# Interface swaps in a minibinder against a Planctomycetia acyl-CoA thioesterase

Target, acyl-CoA thioesterase from Planctomycetia: MKGVKMLTHRVQLRIFDTDMLGHCHHLGPAMWFEEARNEIFEIFDPEMSREGWNLILVRMELDFKERIQFTQREIEVRTWISHLGRSSLHVSHGAYLKDGTCAALGGVAMVYFDFKAQKPMVIPESIREKLLQHLDENCPYRLRSEK

Starting binder: MSEEEVEKIIEEALKNLREALEEMKEDGFTEEDLYNFMMIYAEIVAKKYGFTDEDKEELERKMEEVREEVVRQ

The two are predicted to dock like this:
């Protein structure tokens, strides 16, 4: 059986992530999703250099579903590639509590771009093959599109 | 850097911008996405070549003209 399309990351909640009432700050999910995207960035550049990513983030979307309390201790971030174009991709995320409750959804729209040549690039087939392993058009969140 | 060199850099950047915006539009990116990309790209070019504020403003003005053309296609 092939592995799952979904990438997962565990996040330990820190007391400094919470307000005086014990609820996680609004920016928590955005930061957790950003960290989870490192595995996608590694596909573009295994050395994780700034120039090697060749990606420009043009939009971020975030949708809060449930409040997250420090006492829940742990969040599972689930990540999918929700759309893959010739020179672009959407990466979607969900933040899940231990009981499976979805607390937040969101994602980013990014353009593949060669910073040295200063122009957009078609995603190379070798990179595309790796990205396709995580493509799930039926994932829980798709970014807004005008098409 | 001479004015001629700046103009050449700007013209190449405008060509690359148009190609990017056209592909983004075909891929369903919003008008706001196209604007955000344009502004990010302008910063990248200006930083790479050490543009003065004046040169950067000229770049941005011409880039906005390209973006408007692509949006209205």
């Amino acid at each position: 059986m092939k592995g799952v399309k979904m990438l997962t990351h565990r996040v330990q909640l820190r007391i400094f992530d919470t307000d005086m009432l014990g609820h996680c700050h609004h920016l928590g999910p955005a930061m957790w999703f950003e960290e989870a995207r490192n595995e996608i960035f590694e596909i573009f550049d295994p050395e994780m250099s700034r120039e090697g990513w060749n990606l420009i983030l043009v939009r971020m979307e975030l949708d809060f579903k449930e409040r997250i309390q420090f006492t829940q201790r742990e969040i599972e971030v689930r990540t999918w590639i929700s759309h893959l174009g010739r020179s672009s991709l959407h990466v979607s995320h969900g933040a899940y509590l231990k009981d499976g409750t979805c607390a937040a959804l969101g994602g980013v729209a990014m353009v593949y771009f060669d910073f040295k040549a200063q122009k957009p690039m078609v995603i190379p087939e070798s990179i595309r093959e790796k990205l396709l392993q995580h493509l799930d058009e039926n994932c829980p969140y798709r970014l807004r599109s005008e098409k | 850097m001479s004015e001629e060199e700046v103009e050449k850099i700007i013209e190449e950047a405008l060509k690359n911008l148009r190609e990017a915006l056209e592909e983004m539009k075909e891929d369903g990116f919003t008008e706001e996405d196209l604007y955000n990309f344009m502004m990010i790209y302008a910063e990248i070019v200006a930083k790479k070549y050490g543009f003065t504020d004046e040169d950067k403003e000229e770049l941005e003005r011409k880039m906005e003209e390209v973006r408007e053309e692509v949006v209205r296609q």

Every structure and binding outcome here is predicted by computation, and none is measured.

## Helix contacts near target H83 and Q118

The first mutant, N16->Y, T30->S and E31->D, scores far below the starting binder, which serves as the baseline. Binder N16 originally hydrogen-bonds to the backbone of target Q118 and rests on K119, while binder T30 and, faintly, E31 touch target E146. The mutant cannot be placed reliably, so its own contacts are unknown.

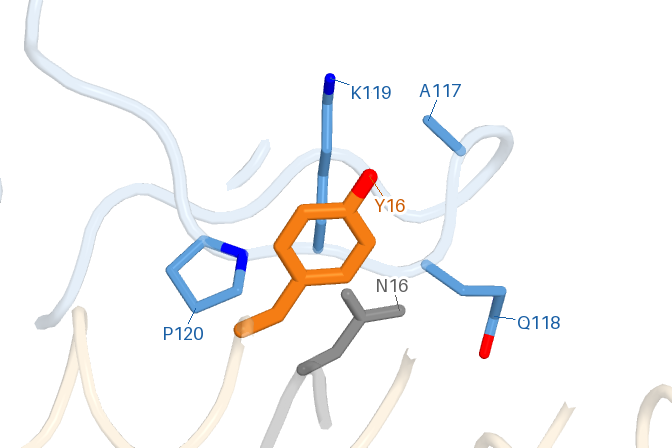
Binder swap N16->Y beside target Q118 and K119, with the old side chain gray, the new one orange and target residues blue. These views use one predicted model apiece and draw its polar contacts as dashes; the text follows the consensus of the predictions, so the two can differ.

With A20->E, D27->K and Y41->F, predicted affinity falls steeply, and no dependable complex emerges. In the baseline, binder A20 sits against target P120, and binder D27 hydrogen-bonds to target H83 and S88. Lysine's side chain cannot accept hydrogen bonds as aspartate's does, one possible cause.

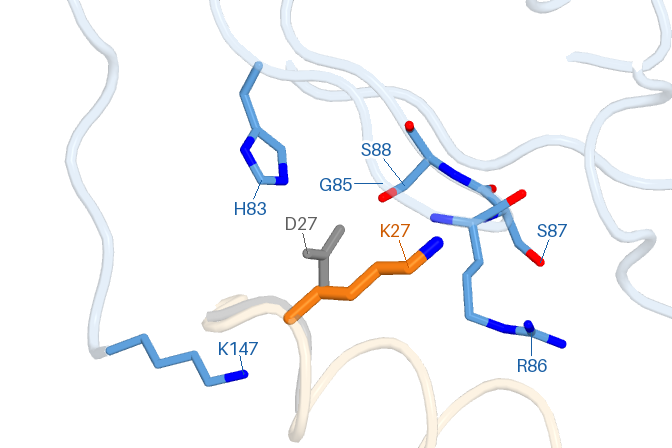
D27->K, overlaid on the baseline pose, near target H83 and S88.

The mutant with N16->K, E26->Q and Y41->G is predicted to bind much more weakly, in an uncertain orientation. Glycine removes the binder ring that lies against target F113 and Q118, and may also loosen helix 2.

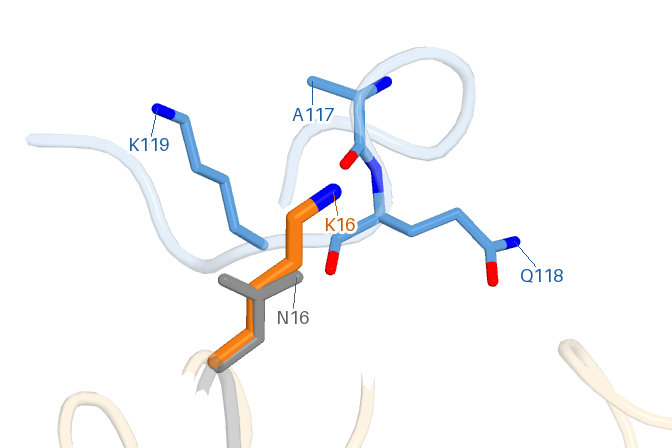
N16->K, overlaid on the baseline pose, near target A117, Q118 and K119.

Combining D27->T, E31->H and Y41->T lowers predicted affinity. Binder T27 only grazes target H83 and S88, where aspartate forms hydrogen bonds, and binder T41 keeps target F113 but loses Q118. New contacts, including those of binder H31 with target E146, apparently do not compensate.

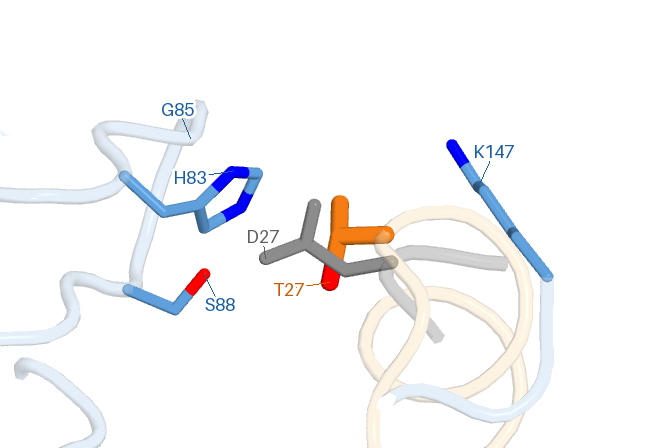
D27->T beside target H83, G85 and S88.

## The hydrophobic strands and their margins

E23->S, N36->H and F37->D give a mutant far inferior by the score, with no trustworthy placement. Binder F37 normally covers target I56, V58, V111 and F113, and binder N36 hydrogen-bonds to the target V58 backbone. Burying a charged aspartate on this nonpolar patch is probably costly.

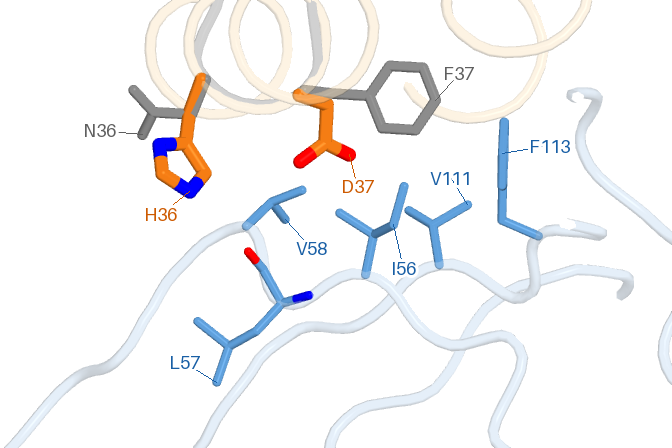
F37->D and N36->H, overlaid on the baseline pose, near target I56, V58 and V111.

Predicted affinity holds about level with Y41->F, Y49->N and K62->R, and the baseline stays. Binder F41 loses tyrosine's hydrogen bond to the target Q118 backbone but still rests on F113 and Q118, suggesting the hydroxyl is dispensable. Binder positions 49 and 62 have little or no target contact either way.

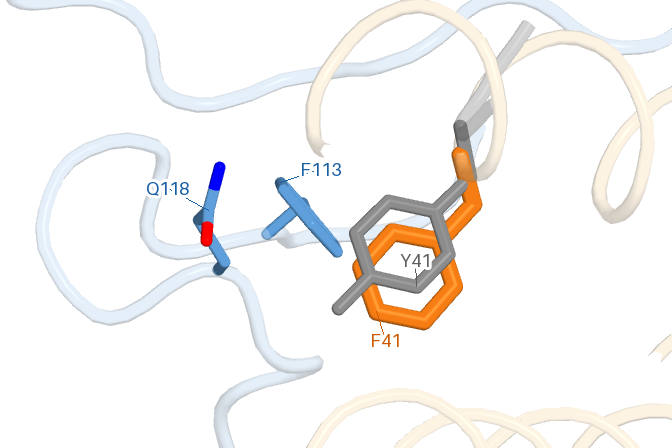
Y41->F beside target F113 and Q118.

The D27->E, E31->I and F37->D mutant scores far below the baseline, and its binding mode is unresolved. Aspartate again replaces the binder's central ring, a likely liability, although the accompanying swaps may contribute.

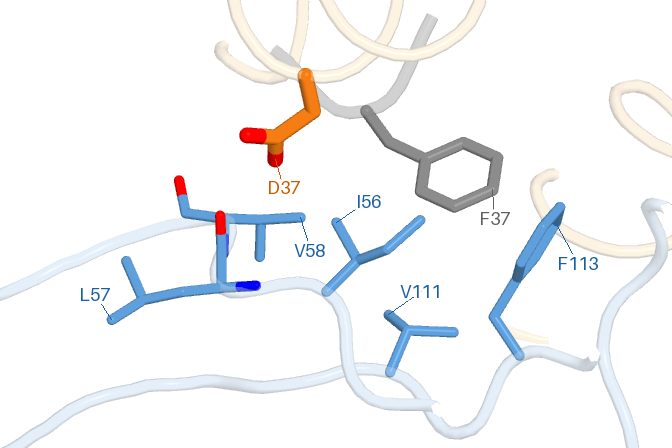
F37->D, overlaid on the baseline pose, near target V58, V111 and F113.

For M24->N, G28->E and N36->L, predicted affinity drops sharply, leaving no credible pose. Baseline M24 contacts target V58 and V111, a poor setting for polar asparagine. Binder G28 hydrogen-bonds through its backbone to target S145 and E146, and a side chain might disturb that loop.

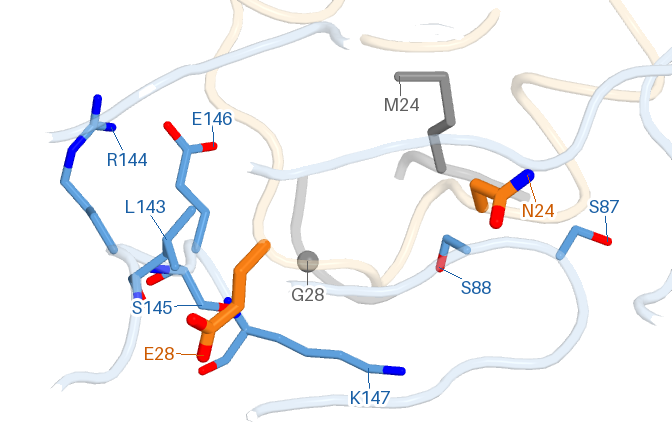
M24->N and G28->E, overlaid on the baseline pose, near target S88, S145 and E146.

Much weaker binding is predicted for D27->T, G28->T and Y41->N. The new contacts cannot be trusted, but the binder gives up a carboxylate, a flexible loop glycine and an aromatic ring, any of which could matter.

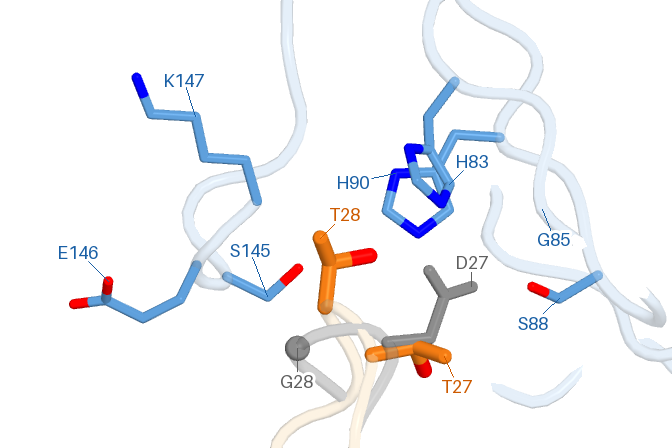
G28->T and D27->T beside target H83, S88 and S145.

A20->N, D27->R and I44->P together score far below the baseline, without a reliable docking position. Arginine reverses the binder charge facing target H83. Proline replaces an isoleucine that leans on target F115, and probably distorts helix 2.

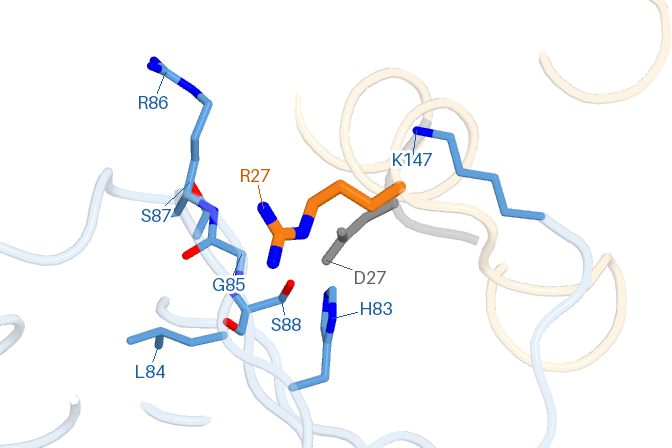
D27->R, overlaid on the baseline pose, near target H83, R86 and S88.

The M24->Q, F29->I and F37->Y mutant is inferior by the score, and its placement is doubtful. All three original binder residues touch target V58 and V111, so added polarity or altered shape may spoil a shared hydrophobic cluster.

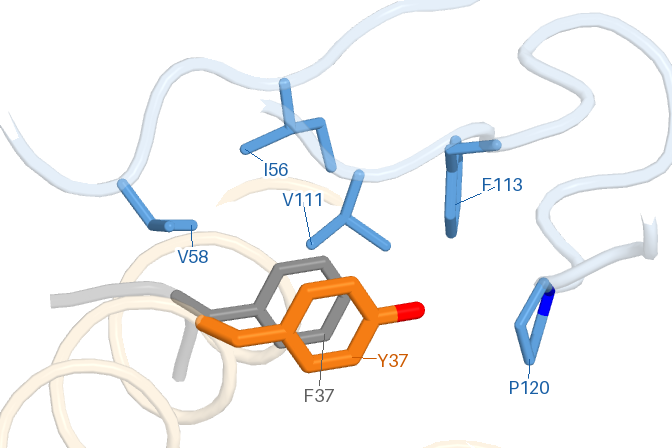
F37->Y beside target I56, V58, V111 and F113.

## The target loops around S87 and S145

With E12->R, E23->G and F29->M, predicted affinity rises greatly, and this mutant becomes the baseline. Binder G23 gives up a salt bridge to target R86 and a hydrogen bond to S87. Binder M29 retains target S88 and V111 but not V58 or A109, and binder position 12 has no stable target contact. Meanwhile, binder D27 gains backbone-mediated hydrogen bonds with target H83 and R86 and settles against G85. The slimmer side chains may let it seat more closely, though no swap is tested alone.

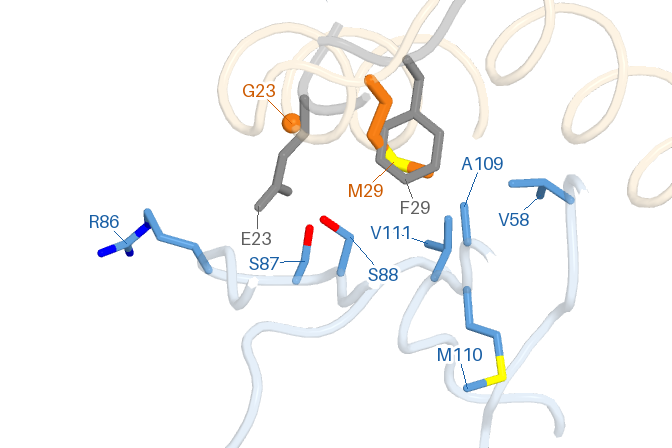
F29->M and E23->G beside target R86, S87, S88 and V111.

G28->W, F37->L and I40->F score far below this new baseline. Binder W28 reaches target H83, R142 and S145 but forfeits glycine's backbone bond to E146. Binder L37 retains only target V111, while binder F40 still meets target I56. Thinner coverage of the hydrophobic patch plausibly contributes.

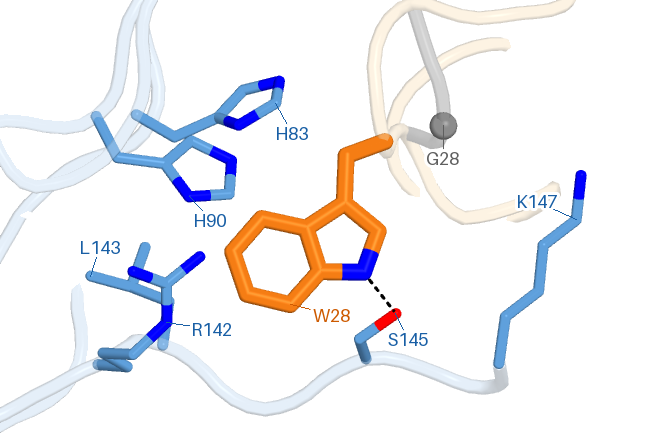
G28->W beside target H83, R142 and S145.

## The rim around target P120, R59 and Q118

Predicted binding is much weaker with A20->R, E32->Q and K48->L. Binder R20 trades target P120 for S87, V111, F113 and M121, bringing charge to a largely nonpolar surface. Binder Q32 loses a salt bridge to target R144, and binder L48 loses lysine's hydrogen bond to the target K116 backbone and its contact with Q118. Each change could hurt.

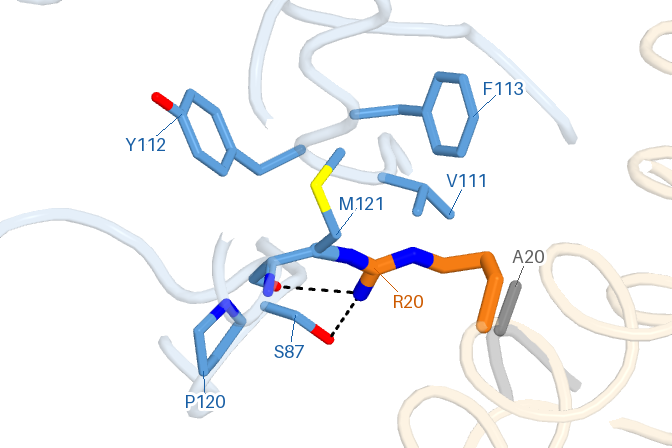
A20->R beside target S87, V111, F113 and M121.

The mutant carrying N16->D, A20->L and E31->T is far inferior by the score. Binder D16 lacks the amide that donates a hydrogen bond to the target Q118 backbone. Binder L20 adds contact with target V111 and F113, and binder T31 hydrogen-bonds to target E146. Despite these gains, bulk at position 20 may hinder the seating of helix 1.

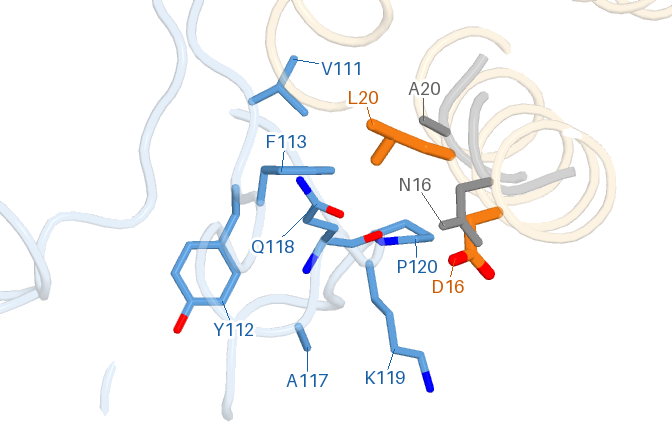
N16->D and A20->L beside target F113, Q118 and P120.

D33->E, V45->T and K48->A bring a large fall in predicted affinity. The longer binder E33 exchanges a salt bridge with target R59 for a hydrogen bond to S145, and the binder loop loses contacts with target E146. Binder A48 no longer reaches target K116 or Q118, while binder position 45 stays marginal. New salt bridges elsewhere seem insufficient to offset this.

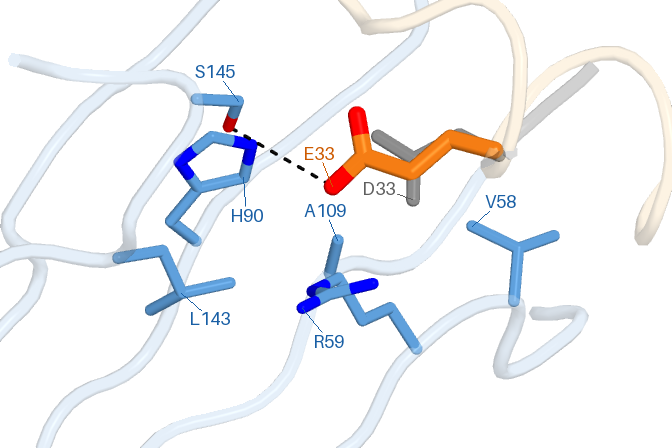
D33->E beside target V58, R59 and S145.

The I10->Y, Y41->F and E54->A mutant is predicted to bind more tightly and becomes the baseline. Binder F41 stays against target F113 and Q118 without tyrosine's hydrogen bond, and binder positions 10 and 54 make no lasting target contact. Y41->F also appears in the earlier neutral mutant, and the contacts do not explain this gain.

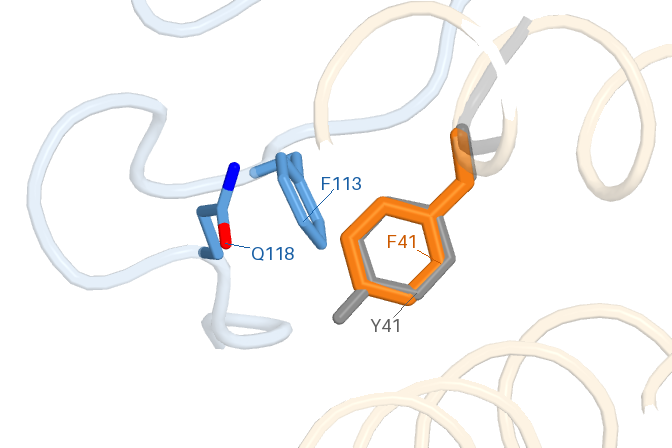
Y41->F beside target F113 and Q118.

## The interface as a whole

The best design carries I10->Y, E12->R, E23->G, F29->M, Y41->F and E54->A, and scores far above the start with a confidently modelled interface.

Final binder: MSEEEVEKIYERALKNLREALEGMKEDGMTEEDLYNFMMIFAEIVAKKYGFTDADKEELERKMEEVREEVVRQ

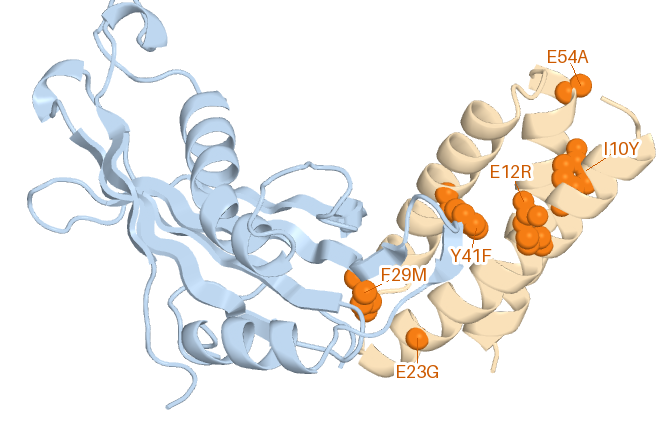
The final complex, with the target pale blue, the binder pale orange and side chains that differ from the start as orange spheres.

Because swaps come in groups, the preferences at each position are inferences. The predictions favor a hydrophobic binder face: F37 over target I56, V58, V111 and F113, flanked by binder M24, M29, I40 and I44, with an aromatic ring at 41. They also favor small binder residues at 20 and 28, and glycine at 23 in company with methionine at 29.

Around this face, they favor well-placed polar groups: binder D27 at the target H83 to S88 segment, binder D33 paired with target R59, and binder N16, N36 and K48 bonding to the backbones of target Q118, V58 and K116, respectively. They disfavor polar or smaller residues at binder position 37, bulk at 20 or 28, replacement of D27 or K48, and helix breakers within helix 2. Extra contacts tend to score poorly when they come at the expense of these anchors.